# Fitting a minibinder to a DUF3168 protein

A tryptophan sits on a loop of our target, a DUF3168 domain-containing protein from Alphaproteobacteria, beside strands that mix aromatic and charged side chains. A helical minibinder of 68 residues lies across this site.

Target sequence: MATPQTFEPIEDFLKSQWTDTPLVFENEDWPTPDEPEPFVFVEIFGDLMDQASIGAETQAANRWRENGQLSLHVLVPRGGGTRKARQLSRQLYDLFRGQEIGAIRFGMASIGAGEPGEMDGNYYRMTVTIDVERDEG

Starting binder: QSLSEMREINFSARMLIFNLRQEGIHSIKDLIKAAEETLAEYEKKKPEKKEFYRLVLERVREILREEQ

In silico complex, binder last:
């Protein structure tokens, strides 16, 4: 799980910048409309804390880096082709490409090929995956 | 498990719970039972993915336990 210092700024940024679909974060209820509608499920993973600098007088004075990954699962109604999912995924990709939020930097990103889920559902999914770094210290 | 596999397990677990709730299944006990039955049917169709379905079920239980 990412630290609050990482997930809170990303969550706030997405809420402020993304209006094309509902956003669903971890530990939130997923929407249950009568008809499937596009939405984005957001996951933010923290991977590890690395020492980002060397040579400060104490270990506590060195900079530390949280590495993580932002996953943006674009979900659109199944059966209507992939055009909407591709458009939304590209827009999300572009939102973060080269973006910095305070001490948070976004690195390599990819748009995965979508696949209908095996679980019984009315959605097609395409996932945008973005490397995340945050320095502290 | 790779980070990509962990994401797929987590997403599949959440999607399964979502679909079961859409079908009107609400209690944690009933959700777990329905998830077990559903994943057993998936295993019949794709036995080579047995371990993936086991991990999905384990994740379903974790998610629902945290909601108590």
């Amino acid at each position: 799980m990412a630290t609050p210092q990482t997930f809170e700024p990303i969550e706030d940024f997405l809420k402020s910048q993304w209006t094309d679909t509902p956003l669903v974060f971890e530990n939130e209820d997923w929407p249950t409309p009568d008809e499937p509608e596009p939405f984005v499920f957001v996951e933010i993973f923290g991977d590890l804390m690395d020492q980002a600098s060397i040579g400060a007088e104490t270990q506590a004075a060195n900079r530390w880096r949280e590495n993580g990954q932002l996953s943006l699962h674009v979900l659109v109604p199944r059966g209507g082709g992939t055009r909407k999912a591709r458009q939304l995924s590209r827009q999300l990709y572009d939102l973060f490409r080269g973006q910095e939020i305070g001490a948070i930097r976004f690195g390599m990103a990819s748009i995965g090929a979508g696949e209908p889920g095996e679980m019984d559902g009315n959605y097609y999914r395409m996932t945008v995956t973005i490397d995340v770094e945050r320095d502290e210290g | 498990q790779s980070l990509s596999e962990m994401r797929e397990i987590n997403f599949s677990a959440r999607m399964l719970i979502f679909n079961l709730r859409q079908e009107g299944i609400h209690s944690i006990k009933d959700l777990i039972k329905a998830a077990e039955e559903t994943l057993a049917e998936y295993e019949k169709k794709k036995p080579e993915k047995k371990e993936f379905y086991r991990l999905v079920l384990e994740r379903v239980r974790e998610i629902l336990r945290e909601e108590q």

That tryptophan is W30, and the binder's first helix meets it with F11, R14, M15 and F18. Earlier in the helix, L3 and R7 rest against target F45, while binder Y42, K46, K49 and Y53 gather around target E118.

The structures, and every verdict on whether binding rises, falls or holds, are computed rather than measured. Each variant is built from and compared with the incumbent, the best design so far. Edits always refer to the binder.

## 1. What do F18R, Q22S and L39K do?

Result: The variant is predicted to bind worse, so the starting design stays.

It cannot be placed reliably on the target, leaving its contacts unknown. Previously, binder F18 lay against target W30, T32 and Y123, binder Q22 hydrogen-bonded to target P33's backbone, and binder L39 met target M119. Replacing two hydrophobic side chains with charges plausibly spoils that fit.

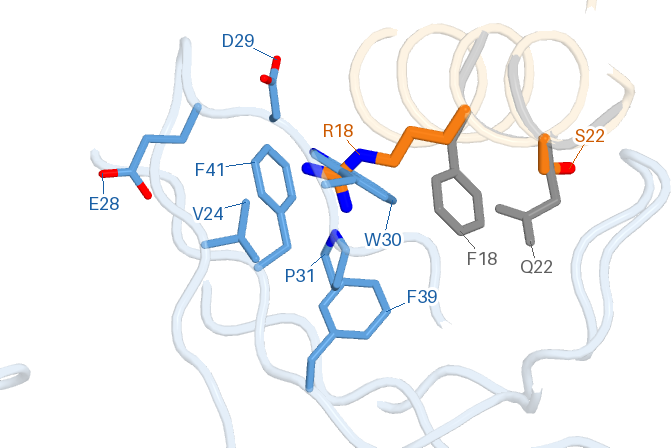
F18R and Q22S overlaid on the earlier pose near target W30 and F39, with old side chains gray, new ones orange and target residues blue. These views use one predicted model apiece and draw its polar contacts as dashes; the discussion ignores those that don't recur across predictions.

## 2. How do R7E, R14F and F18M fare?

Result: This trio comes out ahead in the prediction and is carried forward.

Binder F14 keeps the arginine's contacts with target W30 and F41 and adds V24 and F39, a hydrophobic patch that probably prefers an uncharged ring. Binder M18 fits against target W30, F39 and Y123. Binder E7 lands near the like charge of target E43, so not every edit necessarily helps.

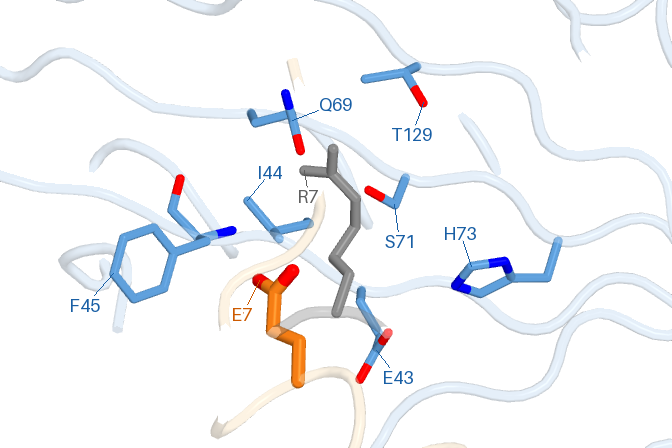
R7E beside target E43, F45 and Q69.

## 3. What happens with E7D and R21Q?

Result: Predicted binding is about the same, and the incumbent stays.

The shorter acid at binder position 7 still touches target F45 and remains close to target E43. Binder Q21 adds a hydrogen bond to target T32, which the arginine already touched, without evident net benefit.

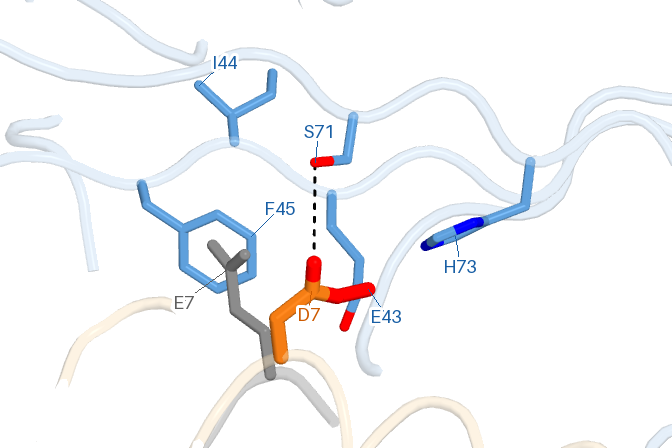
E7D with target E43 and F45.

## 4. What about M18S and K49R?

Result: The pair is predicted to bind worse and is dropped.

Binder S18 only grazes target W30 and T32, giving up methionine's contacts with target F39 and Y123. Since binder R49 preserves the salt bridge to target E118, lost hydrophobic packing is the likelier cause.

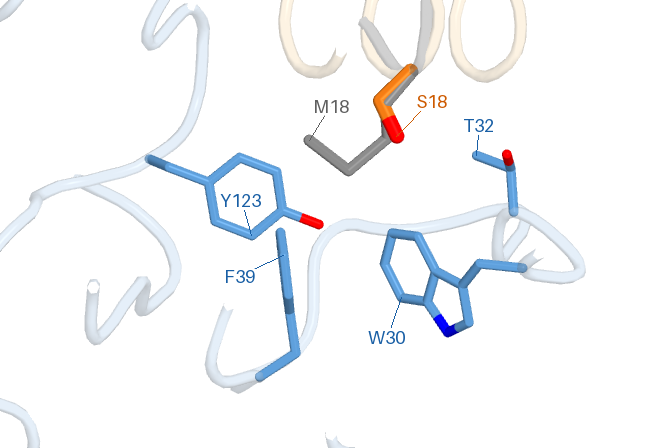
M18S among target W30, F39 and Y123.

## 5. What do E66R and E67Q change?

Result: The variant is predicted to bind better and becomes the incumbent.

In the binder's third helix, R66 hydrogen-bonds to target N27, which the glutamate hardly reached. Binder Q67 replaces an acid near target D29 with a neutral hydrogen-bond partner. The new bonds, relief of repulsion, or both may contribute.

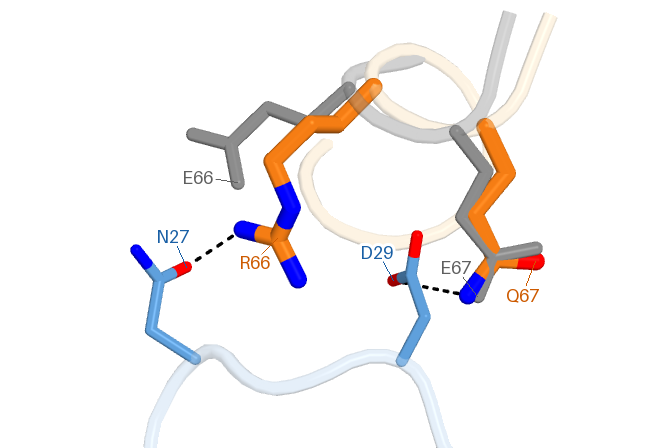
E66R and E67Q alongside target N27 and D29.

## 6. Where do F11Y and Y42Q lead?

Result: The prediction puts them ahead, and both are kept.

Binder Y11 retains the ring's contacts with target F41, H73, L75 and R125 and adds a hydrogen bond to target D120. Binder E8 also regains a salt bridge to target R125. These gains appear to outweigh the loss at binder position 42, where glutamine gives up a backbone hydrogen bond and most contact with target E118 and M119.

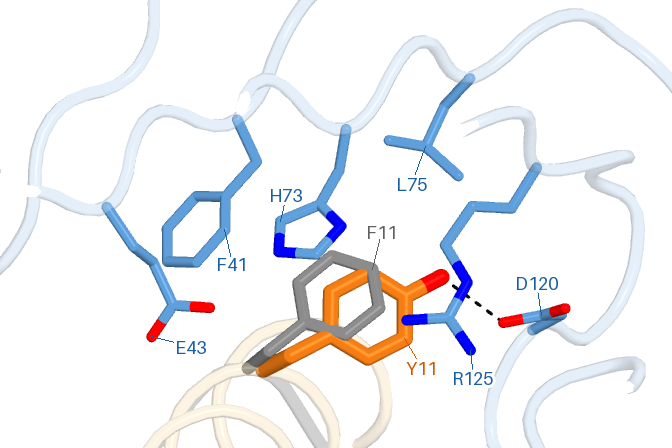
F11Y among target H73, L75, D120 and R125.

## 7. How do L3Y and N10G compare?

Result: Predicted to bind better, this variant takes over as incumbent.

Where leucine had only glancing contact, binder Y3 lies along target F45, G68 and Q69 and hydrogen-bonds to target D47 and the N67 backbone. Binder G10 gives up a hydrogen bond to target E43. Meanwhile, binder E7 leaves that acid's vicinity and bonds to target T129, perhaps because glycine lets the helix settle differently.

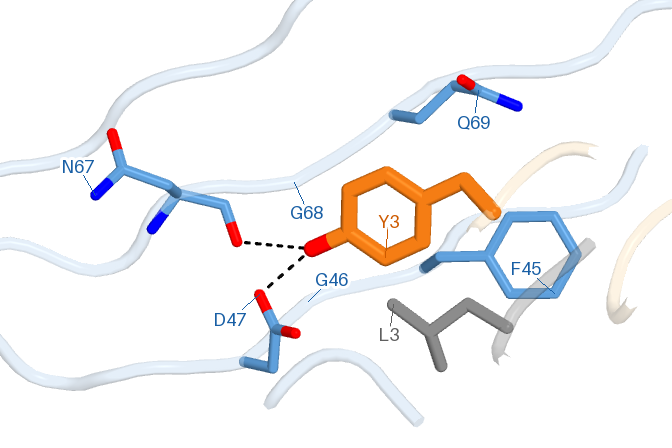
L3Y beside target F45, D47 and N67.

## 8. What follows from Y11H and F14D?

Result: The variant falls far behind in the prediction and is discarded.

No dependable binding arrangement emerges. Aspartate seems poorly suited to target V24, F39 and F41, which binder F14 covered, because burying a charge is costly. Histidine may also be too short to reproduce binder Y11's bond to target D120.

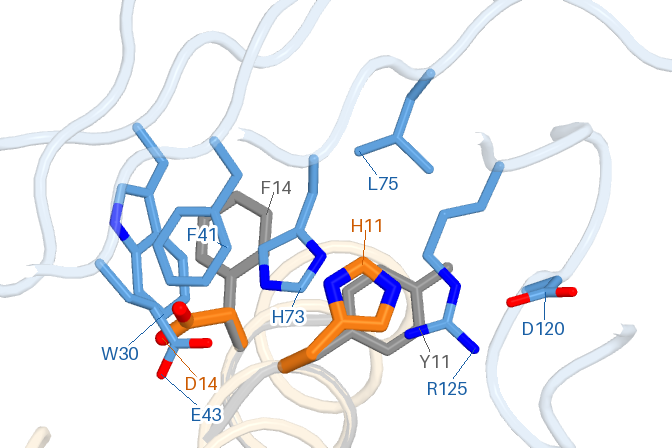
Y11H and F14D overlaid on the earlier pose near target F41, H73 and D120.

## 9. What do F14H and M18F do together?

Result: They are predicted to bind far worse, so the incumbent holds.

Binder H14 touches target W30 and F41 but misses V24 and F39. Binder F18 also loses target F39, meeting T32 instead. Both positions thus abandon the same hydrophobic residue, a plausible source of the drop.

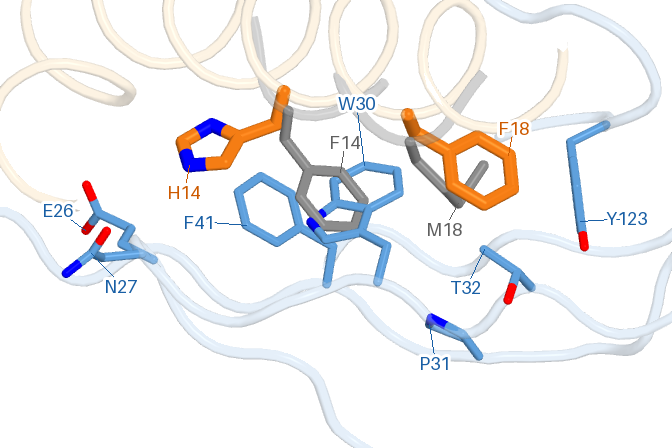
F14H and M18F near target W30, F41 and Y123.

## 10. How about M6Y and E7I?

Result: This pair comes out behind in the prediction and is not kept.

Binder Y6 rests on target F45, as methionine did. Binder I7 still touches target F45 and S71, but its hydrocarbon side chain cannot replace glutamate's hydrogen bonds to target Q69, S71 and T129. That polar cluster probably needs a polar partner.

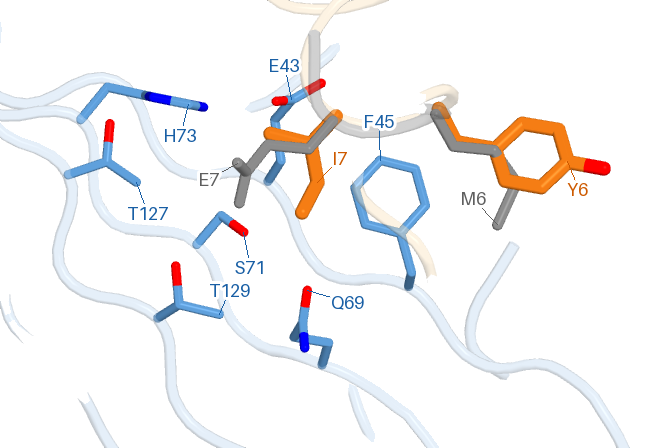
M6Y and E7I with target F45, Q69, S71 and T129.

## 11. What is the effect of S4R and Y11F?

Result: The variant is predicted to bind much worse and is set aside.

Binder R4 merely brushes target Q69 and T129, where serine had no steady contact. Binder F11 keeps the ring packing but loses the hydrogen bond to target D120. The hydroxyl looks valuable, although the added arginine and binder R66's lost bond to target N27 could also matter.

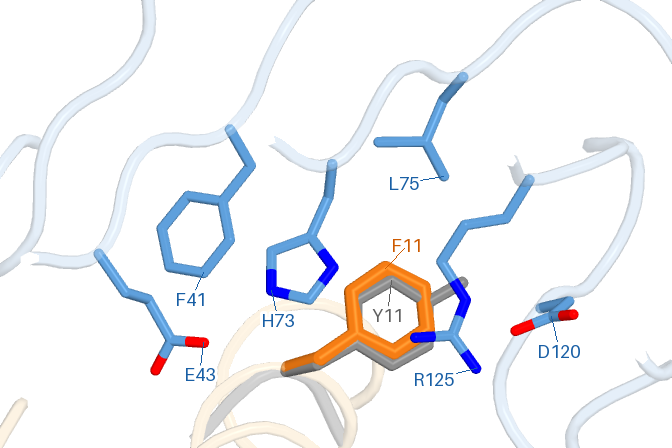
Y11F beside target H73, D120 and R125.

## 12. How do E7I and Y53L fare?

Result: The prediction places them far behind, leaving the incumbent unchanged.

Binder I7 again forfeits glutamate's hydrogen bonds. In the third helix, binder L53 loses tyrosine's packing and hydrogen bond with target E118, and binder R66 releases target N27. Losing polar contacts in separate regions may explain the size of the decline.

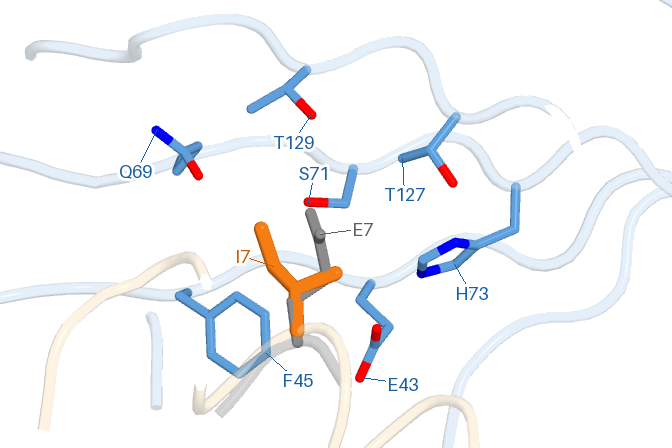
E7I near target Q69, S71 and T129.

## 13. What happens with G10Y and R21L?

Result: This variant is predicted to bind far worse and is dropped.

Both positions gain contact: binder Y10 meets target F45, and binder L21 meets target T32. However, binder E7 loses its bonds to target Q69 and T129. A bulky ring in glycine's place may push the helix out of its favored position.

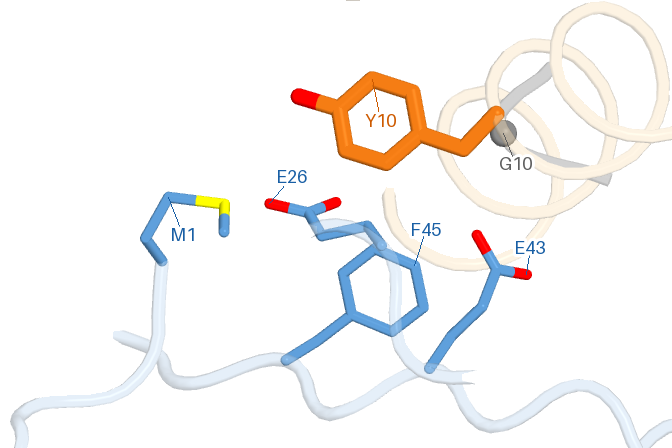
G10Y with target E26, E43 and F45.

## 14. What do Y3H and M6L change?

Result: They come out behind in the prediction, and neither is kept.

Binder L6 preserves contact with target F45. Binder H3 still hydrogen-bonds to target D47, but no longer packs against it or bonds to the target's N67 backbone. Tyrosine's longer reach probably suits this stretch better.

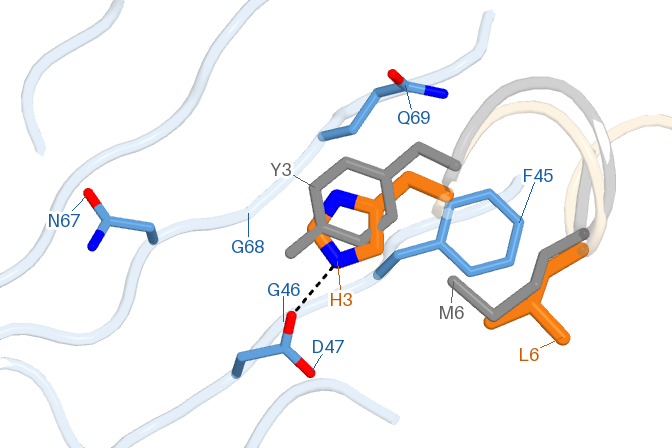
Y3H and M6L beside target F45, D47 and N67.

## 15. Where do N19F and Y53N lead?

Result: The pair is predicted to bind worse, so the incumbent stays.

Binder F19 exchanges a backbone hydrogen bond with target M119 for packing against that residue. Binder N53 loses steady contact with target E118, suggesting that a short polar side chain cannot stand in for tyrosine. Either loss could be responsible.

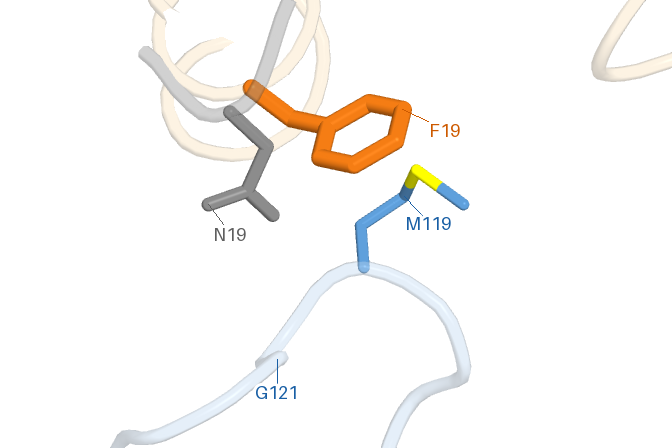
N19F near target M119 and G121.

## 16. What about G10N and F14H?

Result: Far behind in the prediction, this variant is discarded.

Binder N10 gains hydrogen bonds to target E26 and E43, but binder E7 again sits near target E43 and loses its bonds to Q69 and T129. Binder H14 leaves the hydrophobic patch for target W30. The new bonds apparently cannot repay what they displace.

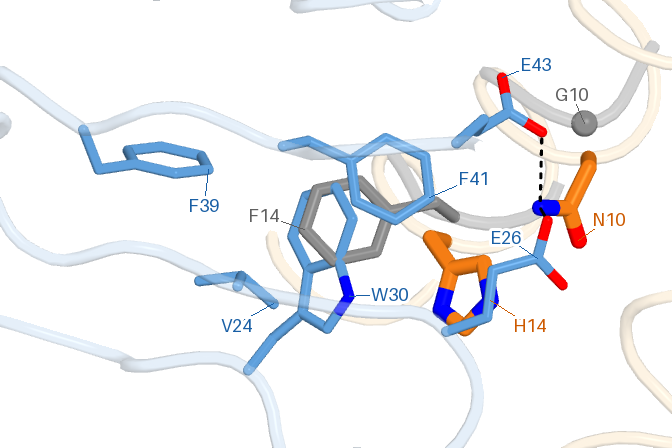
G10N and F14H among target E26, W30, F41 and E43.

## 17. How do Y3F and F14H compare?

Result: They are predicted to bind much worse and are not carried forward.

Binder F3 lies broadly against the target's strands but lacks the hydroxyl that bonded to target D47 and N67. Binder H14 again misses target V24 and F39. Every variant containing F14H has dropped sharply, so the hydroxyl's share is uncertain.

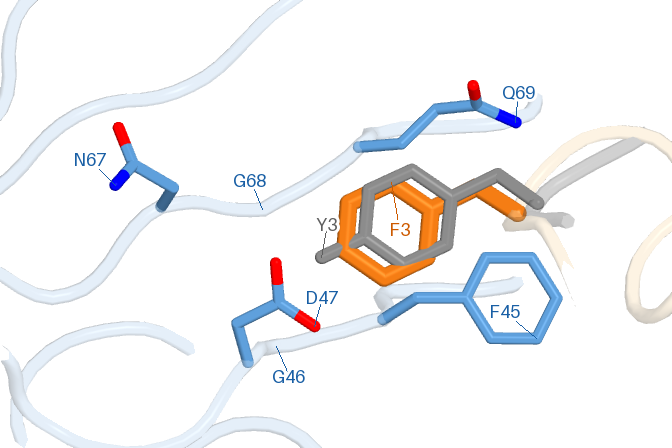
Y3F alongside target F45, D47 and N67.

## 18. What follows from M15Y, L16F and L39V?

Result: The trio lands far behind in the prediction, and the incumbent holds.

Its placement is too uncertain to assign contacts. Binder M15 had nestled among target L75, M119, D120 and Y123, with binder L16 and, faintly, L39 touching target M119. Two larger, stiffer rings may crowd this space.

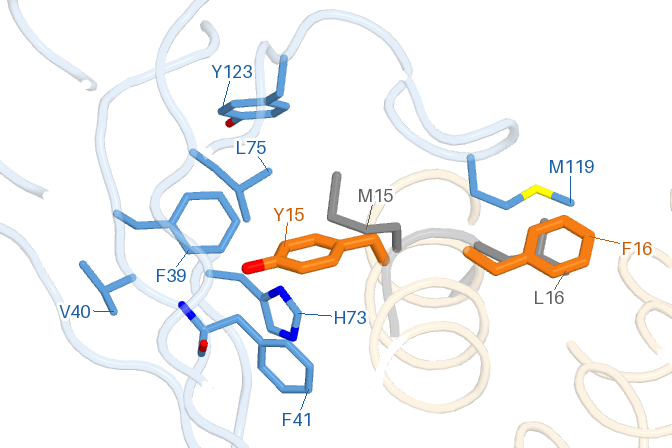
M15Y and L16F overlaid on the earlier pose near target L75, M119 and Y123.

## 19. What do Y11Q and M18F do?

Result: The variant is predicted to bind worse and is set aside.

Binder Q11 hydrogen-bonds to target R125 but loses tyrosine's contact with target L75 and its bond to D120. Binder F18 keeps target F39 and Y123 while losing W30. Reduced packing at either position could account for the outcome.

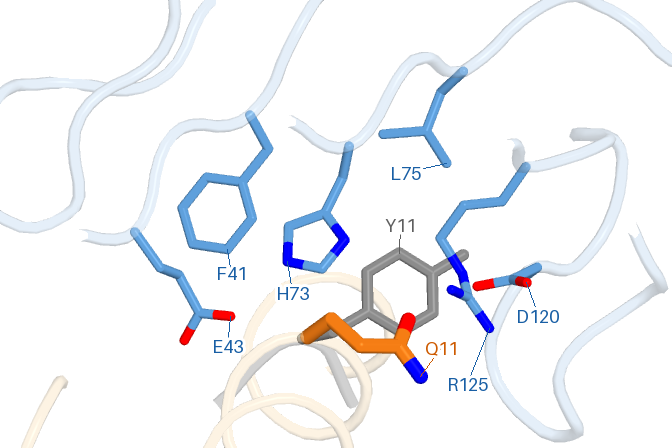
Y11Q among target H73, L75, D120 and R125.

## What does this target want from a binder?

The best design overall is variant 7, which is predicted to bind far better than the start and has a confidently modelled interface. It carries L3Y, R7E, N10G, F11Y, R14F, F18M, Y42Q, E66R and E67Q.

Final binder: QSYSEMEEIGYSAFMLIMNLRQEGIHSIKDLIKAAEETLAEQEKKKPEKKEFYRLVLERVREILRRQQ

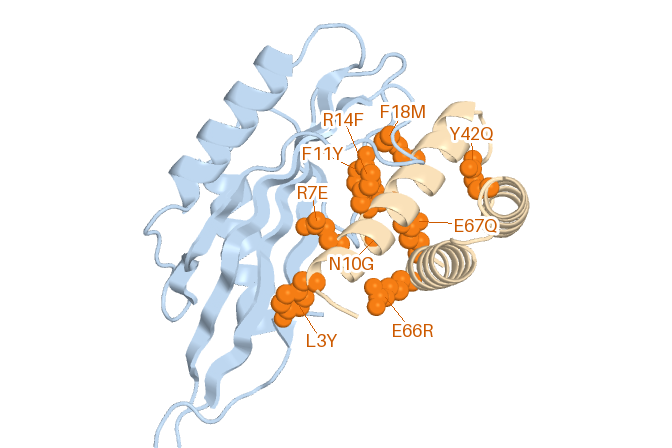
The final complex, with the target pale blue, the binder pale orange and side chains that differ from the start as orange spheres.

Because edits always come in groups, preferences at single positions are inferences. The binder's first helix carries most of the interface, and the predictions favor tyrosines at positions 3 and 11, each combining ring packing with a hydrogen bond to a target aspartate. They also favor phenylalanine at 14 against target V24, F39 and F41, and flexible methionines at 15 and 18 beside target Y123.

At binder position 7, the predictions favor glutamate bonded to target Q69, S71 and T129, with glycine at 10 apparently helping it avoid target E43. Around the edges, the favored design pairs binder E8 with target R125, binder R66 with target N27, and binder K46, K49 and Y53 with target E118.

The predictions argue against polar or charged replacements at binder positions 14 and 18, bulky rings at 10, 15 and 16, and edits that strip the hydrogen-bonding groups from 3, 7, 11 or 53, even when most of the packing survives.